The target is immunity protein 7 of a polymorphic toxin system from Micromonosporaceae. Its binding site spans strands bearing aromatic and acidic side chains, a helix, and several loops rich in proline.

Target sequence: MRVTQDGPFLVVERERFVARFPADPSSDLEQLQDQDIYVTVTGGPTYYATVMTLQAIDAALRRWTQTGEAAGGRYFWSTDLVITPRPGITAMIEAVDGLVREGEIAQACQIIPDPKGRHHAAPDSEPSPP

Starting design, a 75-residue helical minibinder: MPERRIRKRFDSIMDAVFLYYLRKKKGEDYTEEDVEEVSKEFEKMVRKGIKDYIKEHGYFNPDAIFALVLEEVEK

In silico complex, binder last:
Amino acid sequence: MRVTQDGPFLVVERERFVARFPADPSSDLEQLQDQDIYVTVTGGPTYYATVMTLQAIDAALRRWTQTGEAAGGRYFWSTDLVITPRPGITAMIEAVDGLVREGEIAQACQIIPDPKGRHHAAPDSEPSPP
Amino acid sequence: MPERRIRKRFDSIMDAVFLYYLRKKKGEDYTEEDVEEVSKEFEKMVRKGIKDYIKEHGYFNPDAIFALVLEEVEK
Repeated sequence: MRVTQDGPFLVVERERFVARFPADPSSDLEQLQDQDIYVTVTGGPTYYATVMTLQAIDAALRRWTQTGEAAGGRYFWSTDLVITPRPGITAMIEAVDGLVREGEIAQACQIIPDPKGRHHAAPDSEPSPP
Repeated sequence: MPERRIRKRFDSIMDAVFLYYLRKKKGEDYTEEDVEEVSKEFEKMVRKGIKDYIKEHGYFNPDAIFALVLEEVEK
């Protein structure tokens, strides 16, 4: 799998999408357990996904037992959550590819602005004055 | 999105932008002293980006603030 770098992003290009990972290129990418991924669908919008393993979710719940977060670790909740059975960027890209190929990414993940596309003040997407 | 996940997302993104900025300013063989120096500069950029965005828009938007900080870093 070809991984390139674009500023703060590691980039994986596929026929149907480009995935961008804010990650350290020197880290062990096949051991990633909890990763934010920006997915730009070819000819379409950019989606945000939180991609986690079951191990990462379990570790978060255990930690929250000690910190008191989420009512002392009684629940895990996140928007745009995609769970993979194995760690690593390869498994995460396979999951994203599955969501795109099956047409499920729009239901599973939020559309967000392209993280590299904002250059000036936003247009009138904010509430307009009367 | 839960606030703790929004903060984790923002911190993760800023760590990636910081590493990019550090390498751009000091190269691949940066020292601990370089990290300390650049970290102080970067923290000012991030604080300014957060403050300016919230002052103008009234809420915390991690993706928009990230774009502002990255634009400043690219200068």

All structures and changes in binding here come from computation, not measurement. Each round is compared with the parent sequence, the best design up to that point.

## Round 1

What does isoleucine in place of Lys8 do in the binder's first helix?

Prediction: It is expected to give a weaker binder. Lys8 forms a salt bridge with target Asp34, whereas the variant cannot be placed reliably. Isoleucine has no charge to offer this acidic surface, which may explain the loss.

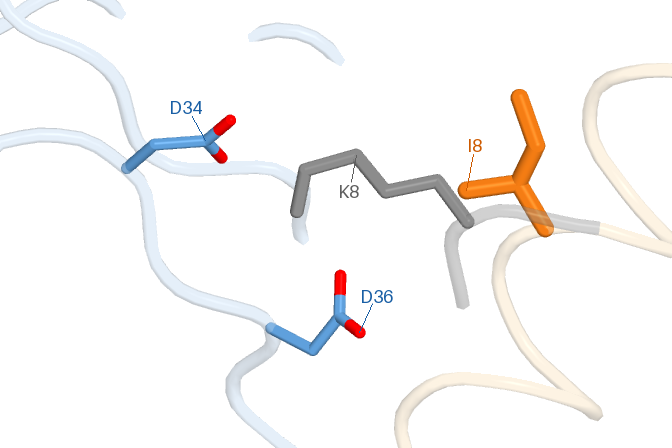
Isoleucine (orange) in place of Lys8 (gray), with target Asp34 and Asp36 in blue. These views use one predicted model apiece and draw its polar contacts as dashes; only those that persist from model to model count as bonds in the text.

## Round 2

How does proline in place of Arg9, in the same helix, fare?

Prediction: The substitution is predicted to be harmful. Arg9 rests against target Tyr48, and with proline no dependable binding arrangement emerges. Proline probably sacrifices that contact and, lacking a backbone amide hydrogen, may also disturb the helix.

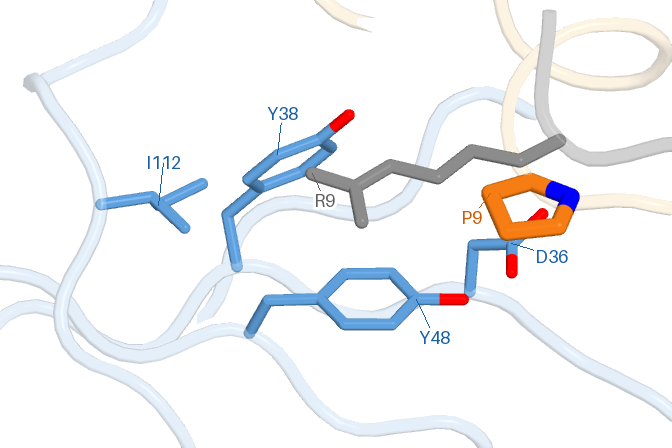
Proline in place of Arg9, overlaid on the parent's pose, with target Asp36, Tyr38, Tyr48 and Ile112.

## Round 3

What about leucine in place of Arg9?

Prediction: A weaker binder is again expected, and its position on the target is uncertain. Leucine suits helices, so backbone disruption is unlikely to explain both results. Arginine's length or charge seems to matter beside target Tyr48.

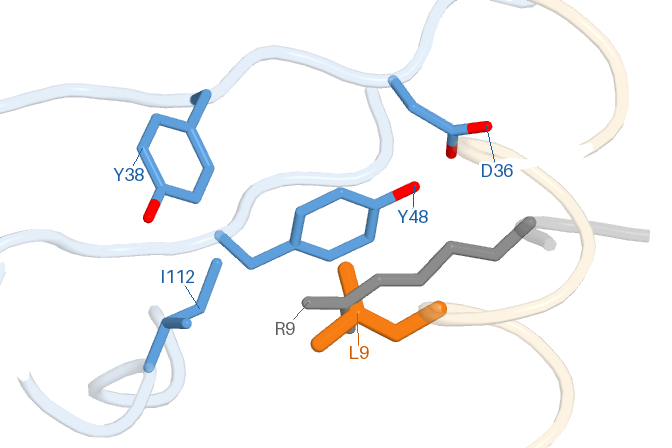
Leucine in place of Arg9, with target Asp36, Tyr38, Tyr48 and Ile112.

## Round 4

What follows from glycine in place of Pro2, in the binder's opening loop?

Prediction: This is predicted to be harmless, with no gain. Pro2 lies against target Trp77, while glycine makes no lasting contact. That interaction apparently contributes little, and the parent sequence stays.

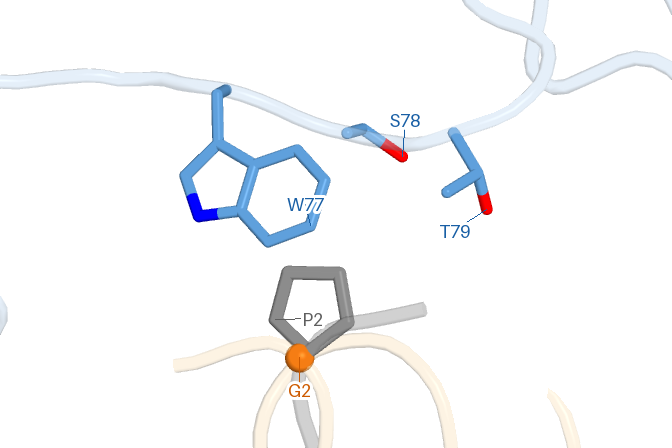
Glycine in place of Pro2, with target Trp77, Ser78 and Thr79.

## Round 5

What happens when the first helix takes glutamate in place of both Arg5 and Lys8, and leucine in place of Arg9?

Prediction: The combination is predicted to be harmful. In the parent, Arg5 and Lys8 pair with target Asp34 and Arg9 meets target Tyr48; the variant has no trustworthy placement. Repulsion between acids is plausible, but the leucine was unfavorable alone, so the glutamates' share is unknown.

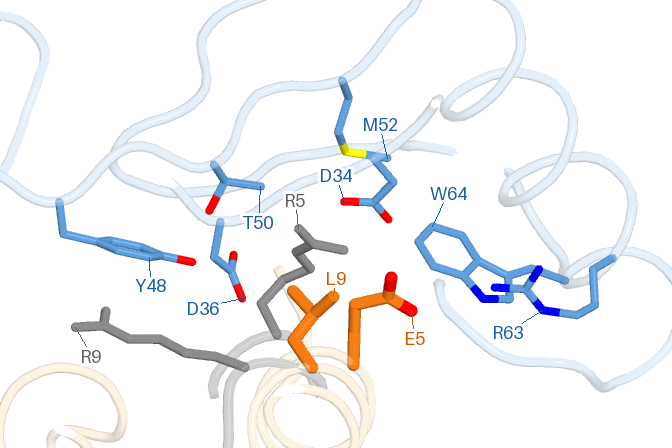
Glutamate in place of Arg5 and leucine in place of Arg9, with target residues including Asp34, Asp36 and Tyr48.

## Round 6

How does glycine in place of Ala16, further along the first helix, affect binding?

Prediction: The variant is expected to bind more weakly. Alanine's methyl group sits against target Pro22, and without it the complex is poorly defined. Glycine may both remove a close fit and loosen the helix.

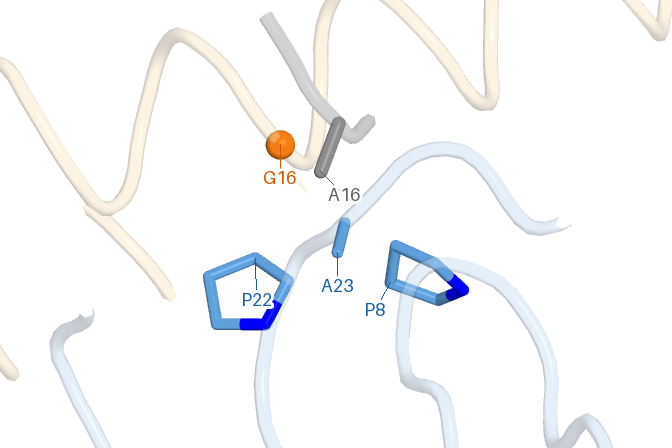
Glycine in place of Ala16, with target Pro8, Pro22 and Ala23.

## Round 7

What comes of methionine in place of Ser12 in the first helix, with isoleucine in place of Phe66 and histidine in place of Glu71 in the third?

Prediction: Together they are predicted to be harmless, and the parent is retained. Ser12 grazes target Pro22 and Asp36, while methionine settles against Gln35 and Asp36. Isoleucine trades Phe66's contacts with target Phe9 and Pro115 for a brush with Tyr38, and histidine loses Glu71's faint contact with target His119.

The binder also shifts, breaking the links from Arg5 to target Asp34 and from Asp63 to target Tyr38. Its Asp63 now meets target Pro113, and its Glu74 nears the like-charged target Asp6. Gains and losses may cancel.

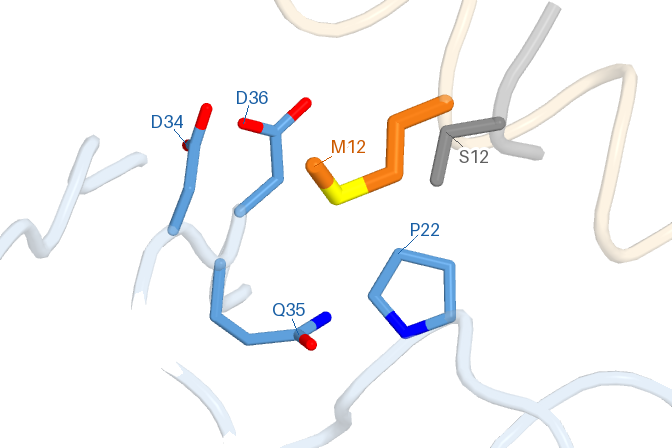
Methionine in place of Ser12, with target Pro22, Asp34, Gln35 and Asp36.

## Round 8

What is the effect of phenylalanine in place of Tyr20, in the first helix?

Prediction: Binding is expected to stay about the same, so tyrosine remains. Either ring covers target Gly7 and Pro8, suggesting that the hydroxyl is dispensable. The binder moves, giving up contacts with target Trp77, Trp64 and Asp34 for others with Asp80, Ile112 and Ser26.

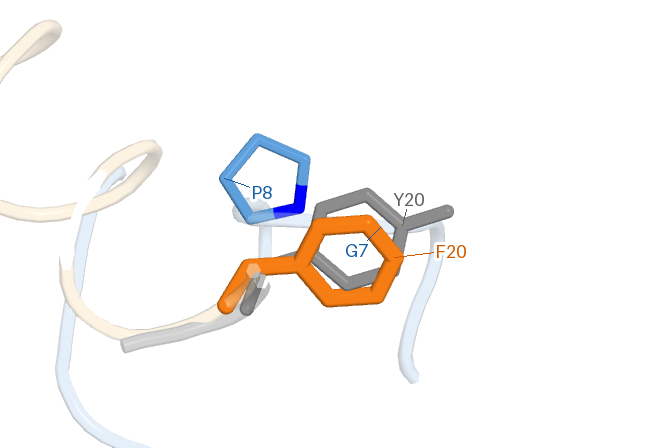
Phenylalanine in place of Tyr20, with target Gly7 and Pro8.

## Round 9

How does the binder fare with histidine in place of Met1 at its tip, threonine in place of Tyr20 and asparagine in place of Glu71?

Prediction: This set is predicted to be harmful, and it yields no convincing complex. Met1 and Glu71 only skim the target in the parent, whereas Tyr20 lies over target Gly7 and Pro8. Losing that ring is a plausible cause, though no variant isolates it.

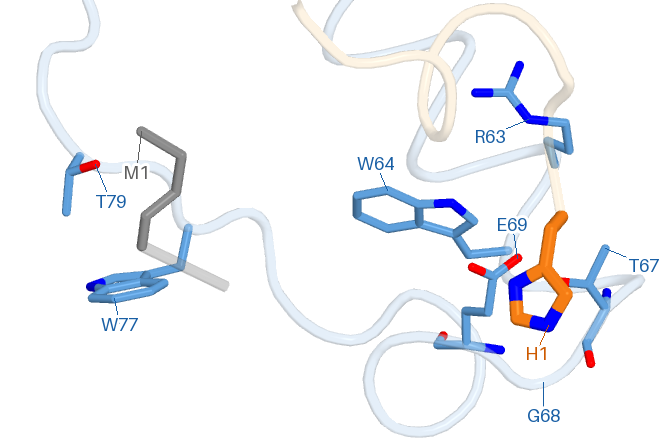
Histidine in place of Met1, overlaid on the parent's pose, with target residues including Trp64, Trp77 and Thr79.

## Round 10

What does proline in place of Leu70 do in the third helix?

Prediction: It is predicted to be harmless but is not carried forward. Leucine's contact with target Pro8 disappears, and the binder shifts, its Arg23 gaining a hydrogen bond to target Ser26. The contacts do not explain why this helix tolerates proline.

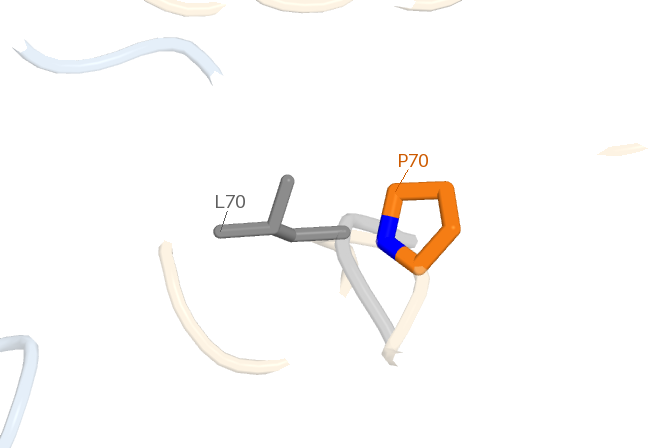
Proline in place of Leu70, with the parent binder overlaid on the new pose.

## Round 11

What about tryptophan in place of Arg4, early in the first helix?

Prediction: A far stronger binder is expected, and it becomes the parent sequence. Arg4 leans only on target Trp64. Tryptophan nestles against target Trp64, Ala70 and Phe76 and hydrogen-bonds to the backbone of Trp77. Its broad ring and NH donor appear well matched to this largely nonpolar patch.

Elsewhere, Arg5 gains a hydrogen bond to target Thr50, Lys8 presses against target Asp34, and Ala16 reaches target Pro8.

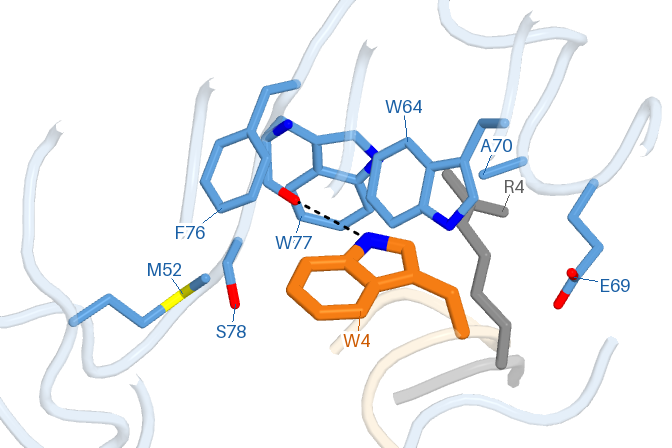
Tryptophan in place of Arg4, with target residues including Trp64, Ala70, Phe76 and Trp77.

## Round 12

What results from glutamine in place of Arg5, glutamate in place of Lys51 in the second helix, and aspartate in place of Asn61 in a loop?

Prediction: The trio is predicted to be harmless, leaving the parent unchanged. Glutamine keeps Arg5's hydrogen bond to target Thr50 and adds bonds to Ser78 and Thr79. Position 51 stays out of steady contact, and position 61 loses a glancing touch on target Pro123. Extra hydrogen bonds need not improve a design.

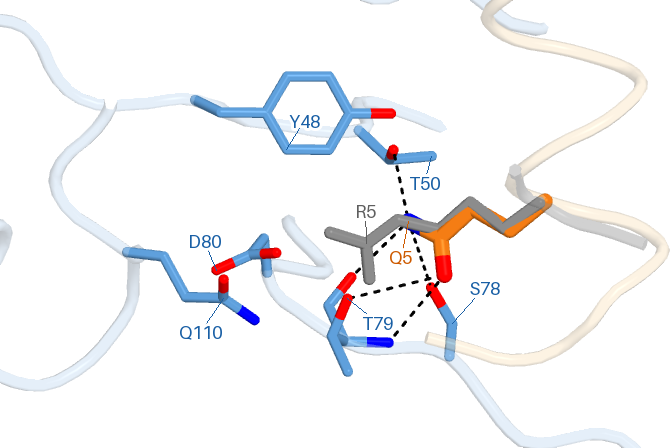
Glutamine in place of Arg5, with target residues including Thr50, Ser78 and Thr79.

## Round 13

How does leucine in place of Ile13, midway along the first helix, compare?

Prediction: The substitution is predicted to be helpful and joins the parent sequence. In the outgoing parent, Ile13 contacts only target Pro22, while leucine also reaches target Phe9 and Tyr38. The two are equal in size, so branching farther from the backbone probably fits these rings better.

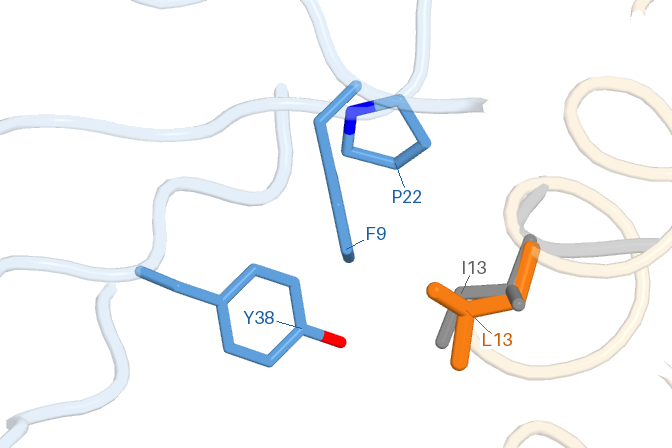
Leucine in place of Ile13, with target Phe9, Pro22 and Tyr38.

## Round 14

What happens with glutamine in place of Arg5 and alanine in place of Val17 in the first helix, plus glutamate in place of Asp63 in the third?

Prediction: The result is expected to be a stronger binder, and all three are carried forward. In the outgoing parent, Arg5 forms salt bridges with target Asp34 and Asp36 and hydrogen bonds with Tyr48 and Thr50. Glutamine bonds to target Tyr48, Ser78 and the Thr79 backbone, while the binder's Lys8 picks up target Asp36 and Thr50.

Alanine retains little of Val17's contact with target Pro8, and Arg9 loses its hold on target Asp36 and Tyr38. The longer Glu63 keeps aspartate's hydrogen bond to target Tyr38 and also lies against that ring, Ile112 and Pro115. This added reach may help, but no substitution can be credited alone.

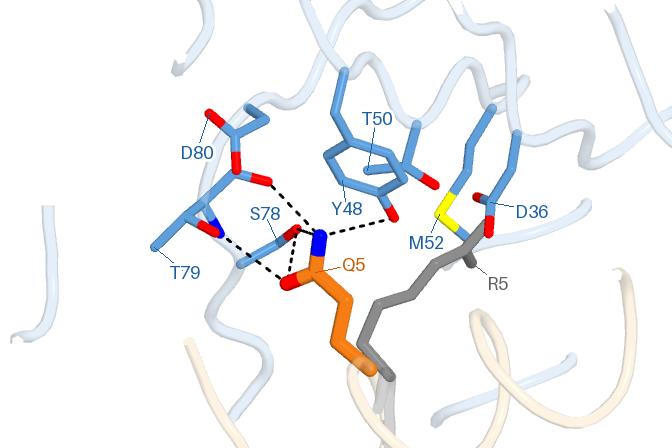
Glutamine in place of Arg5, with target residues including Asp36, Tyr48, Ser78 and Thr79.

## Round 15

What does glutamate in place of Tyr59 do in the loop before the third helix?

Prediction: It is predicted to be harmless, and the parent stands. Tyr59 rests on target Pro127, whereas glutamate finds no stable partner, and Phe66 slips off target Pro115. Neither contact appears essential.

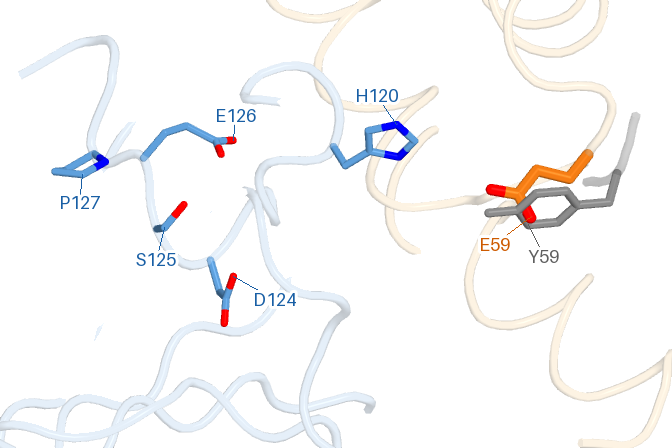
Glutamate in place of Tyr59, with target residues including Asp124, Glu126 and Pro127.

## Round 16

How does isoleucine in place of Tyr59 fare?

Prediction: No real change in binding is expected, so tyrosine stays. Isoleucine gives up target Pro127 and only brushes Glu126. With aromatic, acidic and aliphatic residues faring alike, this position seems permissive.

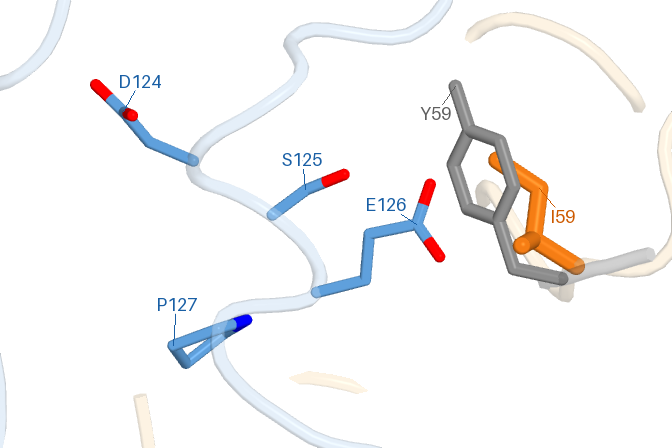
Isoleucine in place of Tyr59, with target Asp124, Ser125, Glu126 and Pro127.

## What this target wants

The best design comes from round 14 and is predicted to be a far stronger binder than the start, with a confidently modelled interface. It carries Trp4, Gln5, Leu13, Ala17 and Glu63.

Final sequence: MPEWQIRKRFDSLMDAAFLYYLRKKKGEDYTEEDVEEVSKEFEKMVRKGIKDYIKEHGYFNPEAIFALVLEEVEK

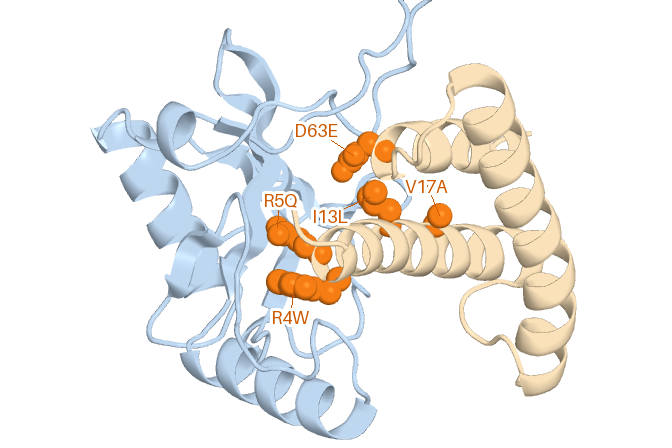
The whole final complex, with the target pale blue, the binder pale orange and side chains that differ from the start as orange spheres.

The predictions favor an interface carried mainly by the binder's first helix. The clearest preferences are tryptophan at position 4, against target Trp64, Ala70 and Phe76, and leucine at 13, against target Phe9, Pro22 and Tyr38. They also favor lysine at 8 for target Asp34 and Asp36, arginine at 9 beside target Tyr48, alanine at 16 against target Pro22, and probably an aromatic ring at 20 over target Gly7 and Pro8. The binder's Gln5, Ala17 and Glu63 are supported only as a group, while positions 2, 59 and 70 tolerate the changes tried.

The predictions argue against removing the positive side chains at 8 and 9, putting proline at 9 or glycine at 16, and, less certainly, facing the target's aspartates with acidic residues.